The target is the 40S ribosomal protein S25 from Lotharella: MVSKKSTRKITNLNTTFSKKISNLSPMIKNDILKEIKLKKVFTSLSISCLLNIKHSIILHIIEKLMFEKHLILIQYSTKEKFYILINPDII

The starting design is an 88-residue helical minibinder: SEEEEKKIKEKLMKKAKELFEKYYDKVPEDEKEEFLKFKENFLKNLSEYLTVEQLKDLKEAIKEEAEKHPEKFFSPFHKVLMELLEEL

Co-folded model of the target and the binder:
């Protein structure tokens, strides 16, 4: 019924989240998070272009941060979105 | 102070509703639904989540974007935000 693997997954909830994203290099993910913390208000393209990282990867991380309620979306036009980091200490 | 921030946000809330009404008829017909979604989302975020400091950060980000893409300065979406945030 209970295995040590299952218990580890539960006790490392934050690490498990990172592992599901870990098809990305941890360095790349950390670089993206650092830039988001620095800018506070940003567009997905601004991060993608600055770091030279594929836009779809940036959107994936943004989607996760939105789901976890770390970002607010402010739509600037029909095509443009600003994201605002609510609390940088959480991420 | 907390009371001063509440007063500022109440003024911004009132002004934002006025600006959304002012610019609605200037939105192209095929963008009006998106404009109303923008209004709903912005008013909710203004009320529930955004601090005055974050609104100042948003003001600066929009100004920087307007310098890079001046043609966007004439959009009703942009005009609502710029005119509102000039209150700050």
């Amino acid at each position: 019924m209970v295995s040590k693997k299952s218990t580890r997954k539960i006790t490392n909830l934050n690490t498990t989240f990172s592992k599901k994203i870990s098809n990305l290099s941890p360095m790349i993910k950390n670089d993206i998070l650092k830039e988001i913390k620095l800018k506070k208000v940003f567009t997905s393209l601004s991060i993608s272009c600055l770091l030279n990282i594929k836009h779809s990867i940036i959107l994936h991380i943004i989607e996760k941060l939105m789901f976890e309620k770390h970002l607010i979306l402010i739509q600037y036009s029909t095509k443009e979105k600003f994201y605002i980091l609510i609390n940088p200490d959480i991420i | 102070s907390e009371e001063e921030e509440k007063k500022i946000k109440e003024k911004l809330m009132k002004k934002a509703k006025e600006l959304f009404e002012k610019y609605y008829d200037k939105v192209p017909e095929d963008e009006k639904e998106e404009f109303l979604k923008f209004k709903e989302n912005f008013l909710k975020n203004l009320s529930e989540y955004l601090t005055v400091e974050q609104l100042k950060d948003l003001k600066e980000a929009i100004k920087e974007e307007a310098e890079k893409h001046p043609e966007k300065f004439f959009s009703p979406f942009h005009k609502v935000l710029m005119e509102l945030l000039e209150e700050l």

The site is a stretch of the target's strands and loops. The strands offer mostly hydrophobic side chains (I72, L73, I74, F82, I84 and L85) along with Q75, while the loops add K40, V41, T43, Y76, S77, T78 and I86. The binder meets this surface with its second, third and fourth helices. Every structure and binding effect here comes from a prediction model, not from a lab experiment.

Each round mutates the parent sequence, meaning the best design so far. The first change is E34D, in the binder's second helix, and the predicted hold on the target is neither tighter nor looser. E34 hydrogen-bonds to the target's Q75 and rests against T78. The shorter aspartate loses the bond and only grazes T78, so that bond seems dispensable.

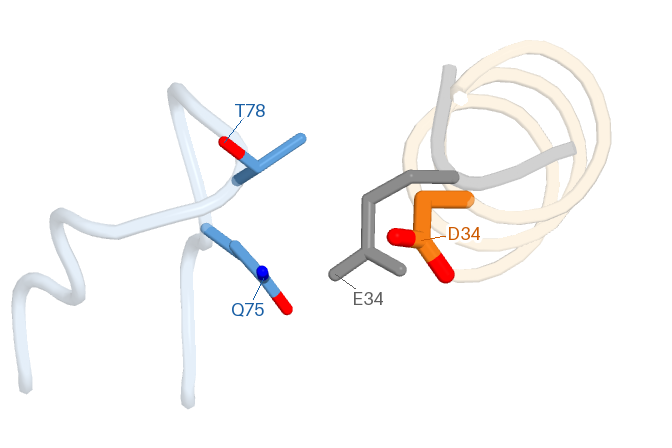
E34D near the target's Q75 and T78, with the old side chain in gray, the new one in orange and target residues in blue. Here and below, any dashes link polar atoms that lie close in one sampled model; the text follows the consensus of the predictions, so the two can differ.

The model suggests that D57E, in the third helix, leaves affinity where it was. Both acids just brush the target's K40 and V41, and the extra length makes no salt bridge to the lysine.

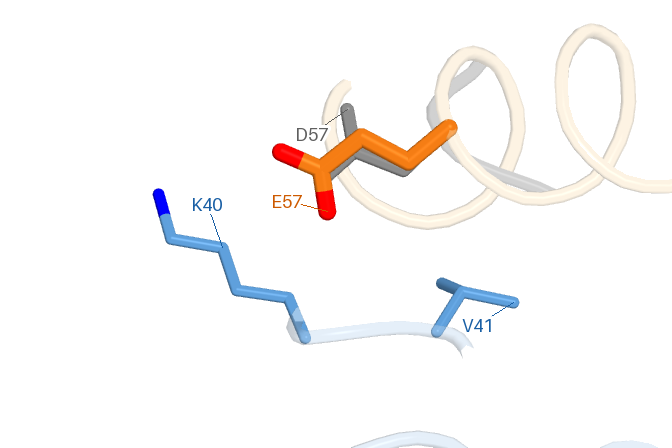
D57E beside the target's K40 and V41.

With L81F, in the fourth helix, predicted binding comes out about equal to the parent's. The leucine leans on the target's Y76, whereas the ring lies against I74 and Q75, apparently an even trade.

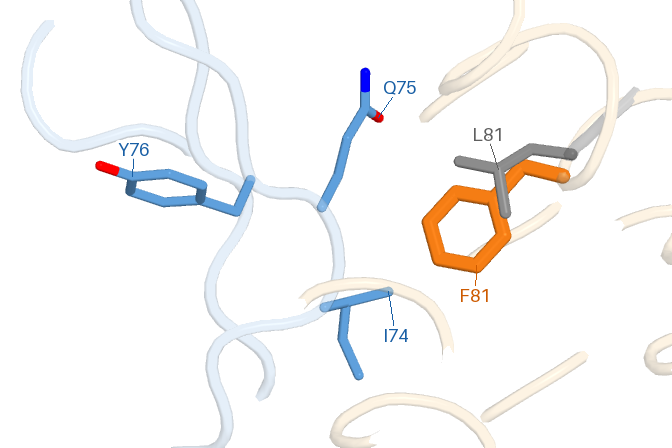
L81F with the target's I74, Q75 and Y76.

Introduce K72E, in the loop before the fourth helix, and you get no real shift in modelled binding. A salt bridge to the target's E80 gives way to a pair of neighboring negative charges. That sounds costly, but water may screen the charges here.

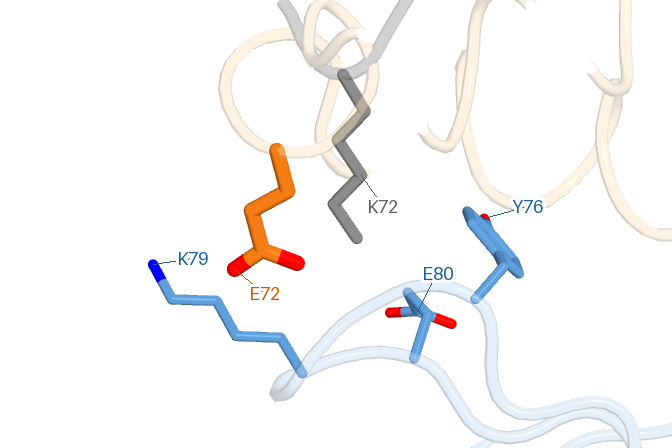
K72E and the target's Y76, K79 and E80.

Next comes L50W, in the loop between the second and third helices. The predicted hold is far looser. L50 sits against the target's I72, and with tryptophan there the model cannot place the binder with confidence. The large ring may not fit, though an uncertain structure cannot confirm that.

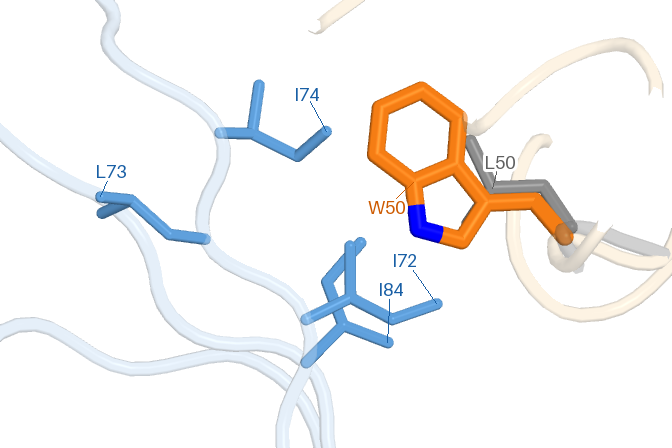
L50W, laid onto the parent's pose, with the target's I72, L73, I74 and I84.

According to the model, E34N leaves affinity essentially unchanged. Like aspartate, asparagine gives up the bond to the target's Q75 and hardly reaches T78. Neither length nor charge seems to matter much here.

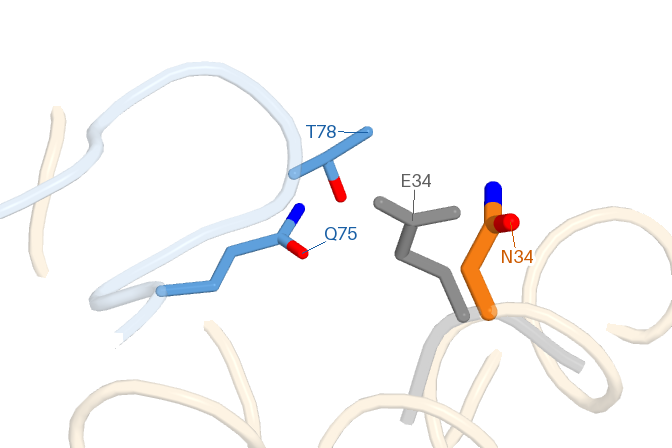
E34N near the target's Q75 and T78.

With N45F, in the second helix, computed binding is weaker than the parent's. N45 lies against the target's I72 and I74, which might look like good partners for phenylalanine. Yet no reliable binding arrangement emerges, perhaps because the rigid ring is hard to accommodate.

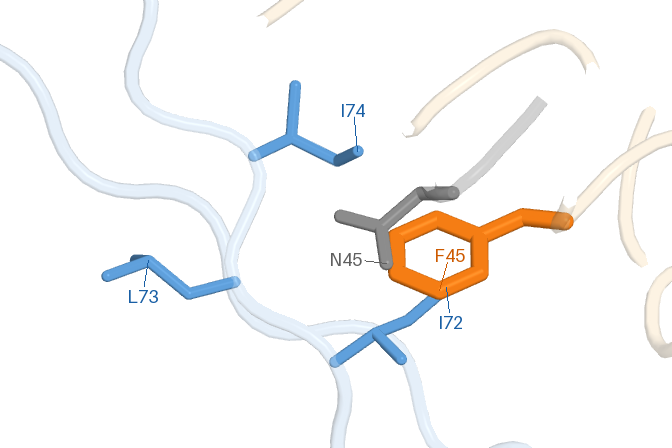
N45F beside the target's I72, L73 and I74.

Introduce L50I and F77L together, and predicted binding holds level. I50 touches the target's I84 instead of I72. In the fourth helix, F77 had covered the target's Y76 and S77, but leucine only skims Q75 and Y76. Elsewhere, the binder's F38 picks up I74 and its F73 picks up E80, while its N41 loses a hydrogen bond to the L73 backbone. The gains and losses may cancel.

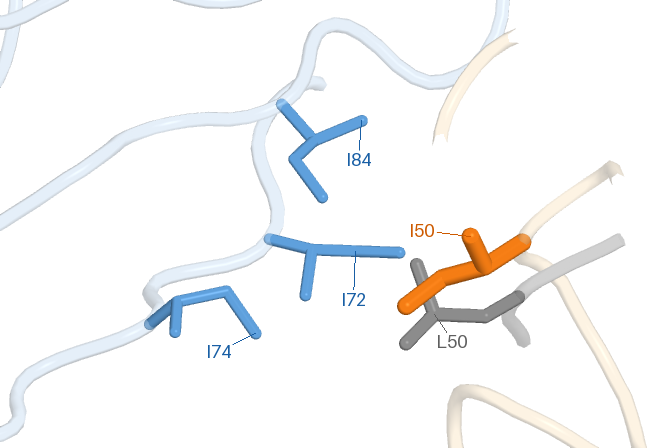
L50I among the target's I72, I74 and I84.

The mutation A61V, in the third helix, makes no clear difference to the predicted hold. Valine keeps alanine's contact with the target's V41 and also reaches F82. There seems to be room for a larger side chain, but little reward.

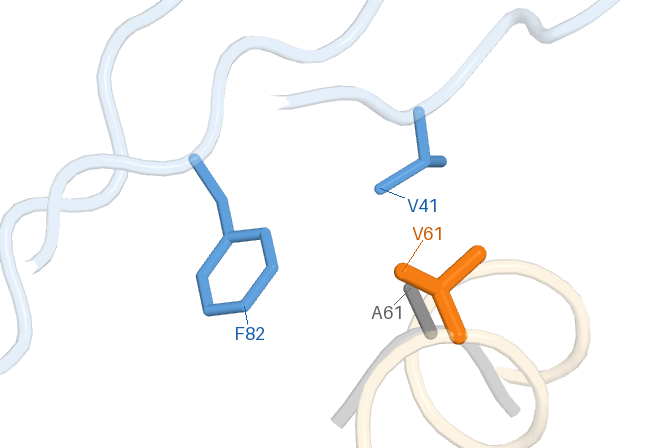
A61V with the target's V41 and F82.

The model suggests that pairing E31L with I62F leaves affinity about where it was. In the second helix, E31 only grazes the target's T78, and leucine finds no lasting partner. In the third, F62 meets the same target aromatics as I62 did, Y76 and F82.

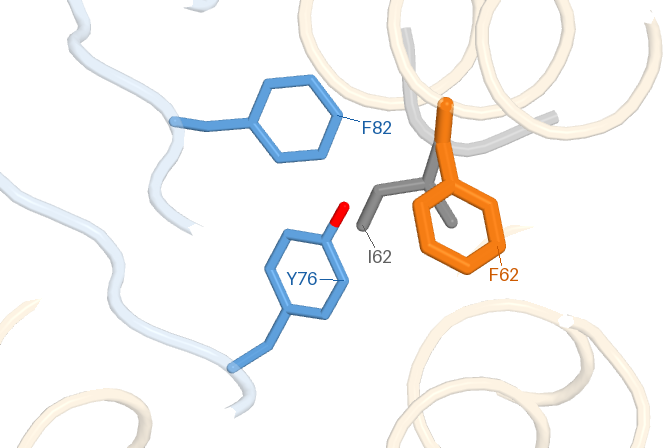
I62F against the target's Y76 and F82.

With N45A, predicted binding comes out weaker, and the binder's position becomes uncertain. Cutting the side chain back to a methyl group may remove useful contact with the target's I72 and I74.

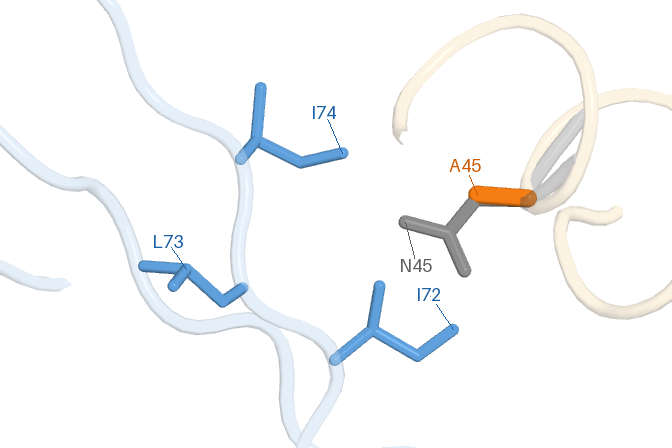
N45A, laid onto the parent's pose, with the target's I72, L73 and I74.

Combine N45Q with H78F and you get no shift in modelled binding. Glutamine preserves the contacts with the target's I72 and I74. In the fourth helix, F78 still rests on the target's Y76 but lacks the histidine's hydrogen bond to it. The binder's K72 now bonds to Y76, which may compensate.

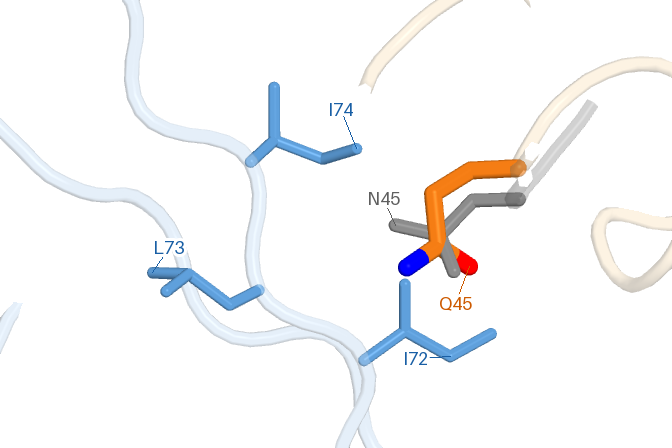
N45Q beside the target's I72, L73 and I74.

The next change is N45I, and the predicted hold is about as tight as before. Isoleucine keeps the target's I72 but not I74, and the binder's L50 slips off I72. A hydrophobic residue is evidently acceptable here, without being an advantage.

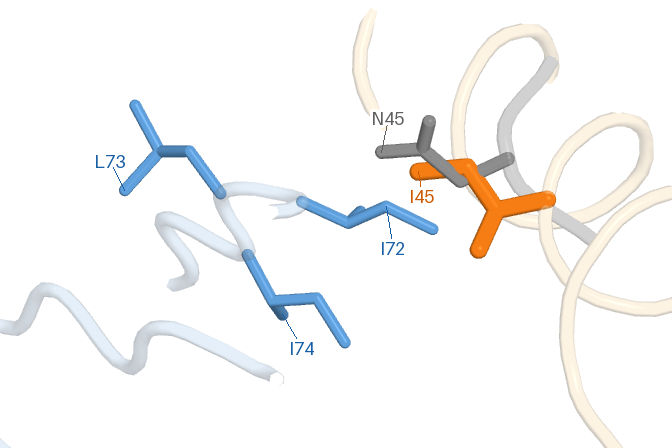
N45I with the target's I72, L73 and I74.

The model puts affinity for N45S plus K72Y level with the parent's. Serine makes only glancing contact with the target's I72. Y72 trades the E80 salt bridge for a place against the target's Y76, and the binder's F77 gains Q75. These contacts could be offsetting a loss at 45, but size alone may not explain why alanine fares worse.

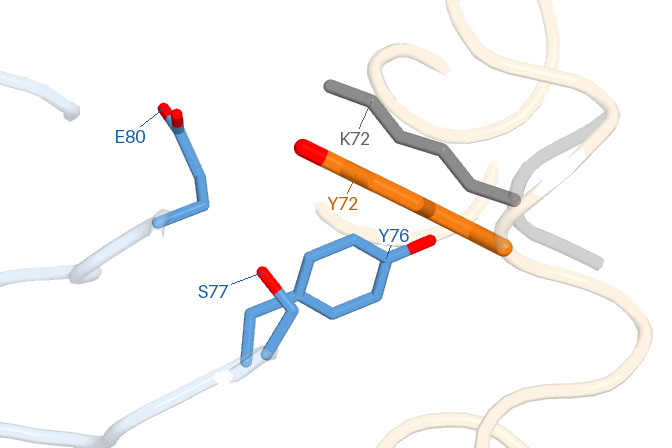
K72Y and the target's Y76, S77 and E80.

With F77H, predicted binding comes out stronger, and this design becomes the parent sequence. Histidine touches the same target residues as phenylalanine, Y76 and S77, so those contacts don't explain the gain. A smaller, more polar ring may be better suited to this hydroxyl-rich loop.

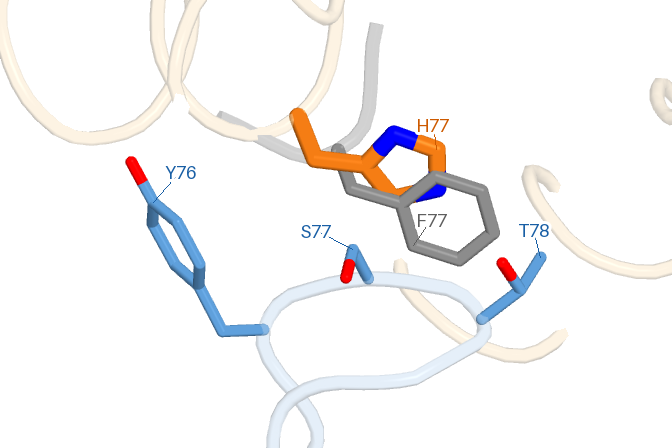
F77H against the target's Y76, S77 and T78.

Introduce N45K into the new parent and modelled binding stays about the same. In this background, N45 both touches the target's I72 and I74 and hydrogen-bonds to the L73 backbone. Lysine keeps only the bond. The binder's L50 also loses I84 and its I62 loses Y76, at no apparent cost.

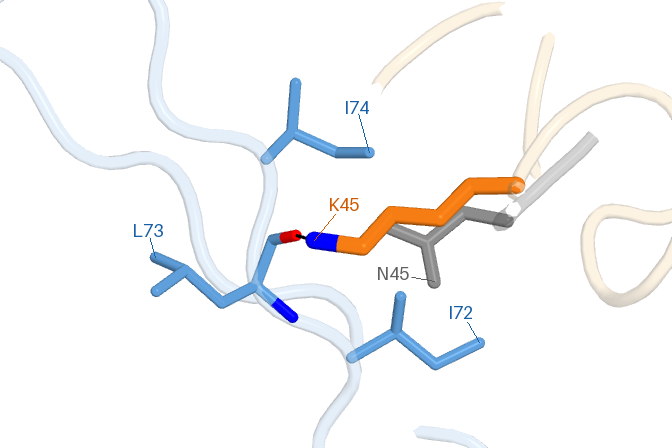
N45K beside the target's I72, L73 and I74.

Now the change is Q54M with I62L, both in the third helix. The predicted hold is far tighter, and both mutations are carried forward. Q54 had rested on the target's I84, while methionine settles against I86, a natural partner for a flexible, nonpolar side chain. L62 keeps the target's Y76 and F82.

The surroundings shift as well. The binder's Y49 gains I86, its H77 gains T78, and its E34 bonds to Q75, a link missing in the parent. Meanwhile, its L50 leaves I84 and its H78 gives up its earlier packing and hydrogen bond with Y76. Better hydrophobic cover of I86 is a plausible explanation, but neither mutation is tested alone, so the credit belongs to the pair.

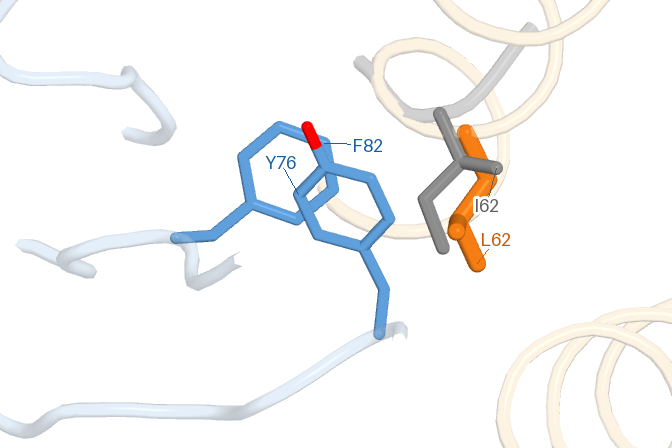
I62L against the target's Y76 and F82.

The best design overall carries Q54M, I62L and F77H. It has a confidently modelled interface and is predicted to bind far better than the start: SEEEEKKIKEKLMKKAKELFEKYYDKVPEDEKEEFLKFKENFLKNLSEYLTVEMLKDLKEALKEEAEKHPEKFFSPHHKVLMELLEEL

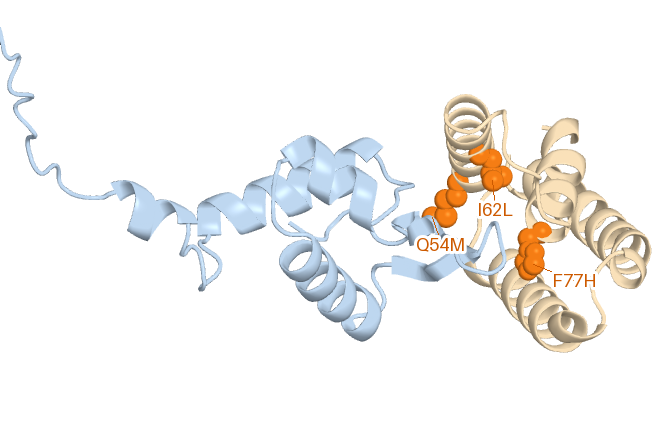
The final complex, with the target in pale blue, the binder in pale orange and the side chains that differ from the start as orange spheres.

So what does this target want? The predictions favor nonpolar cover across its strands: the binder's F42 on I74, Y49 and L50 on I72, Y49 and M54 on I86, and L58, A61 and L62 around F82. Methionine at 54 with leucine at 62 gives the largest predicted gain. At the target's Y76–T78 loop, the model prefers histidine to phenylalanine at binder position 77, with L62 and L81 also against Y76. Polar links complete the modelled interface, including the binder's N41 to the L73 backbone, and its E65 and H78 backbone to Y76.

The predictions favor keeping a medium aliphatic residue at binder position 50 and avoiding tryptophan there. At 45, asparagine serves well and several other side chains are tolerated, but alanine and phenylalanine are best avoided. The substitutions tried at 34, 57 and 72 barely move predicted binding, so tuning those charges looks less promising than refining the fit around the target's I86, F82 and Y76.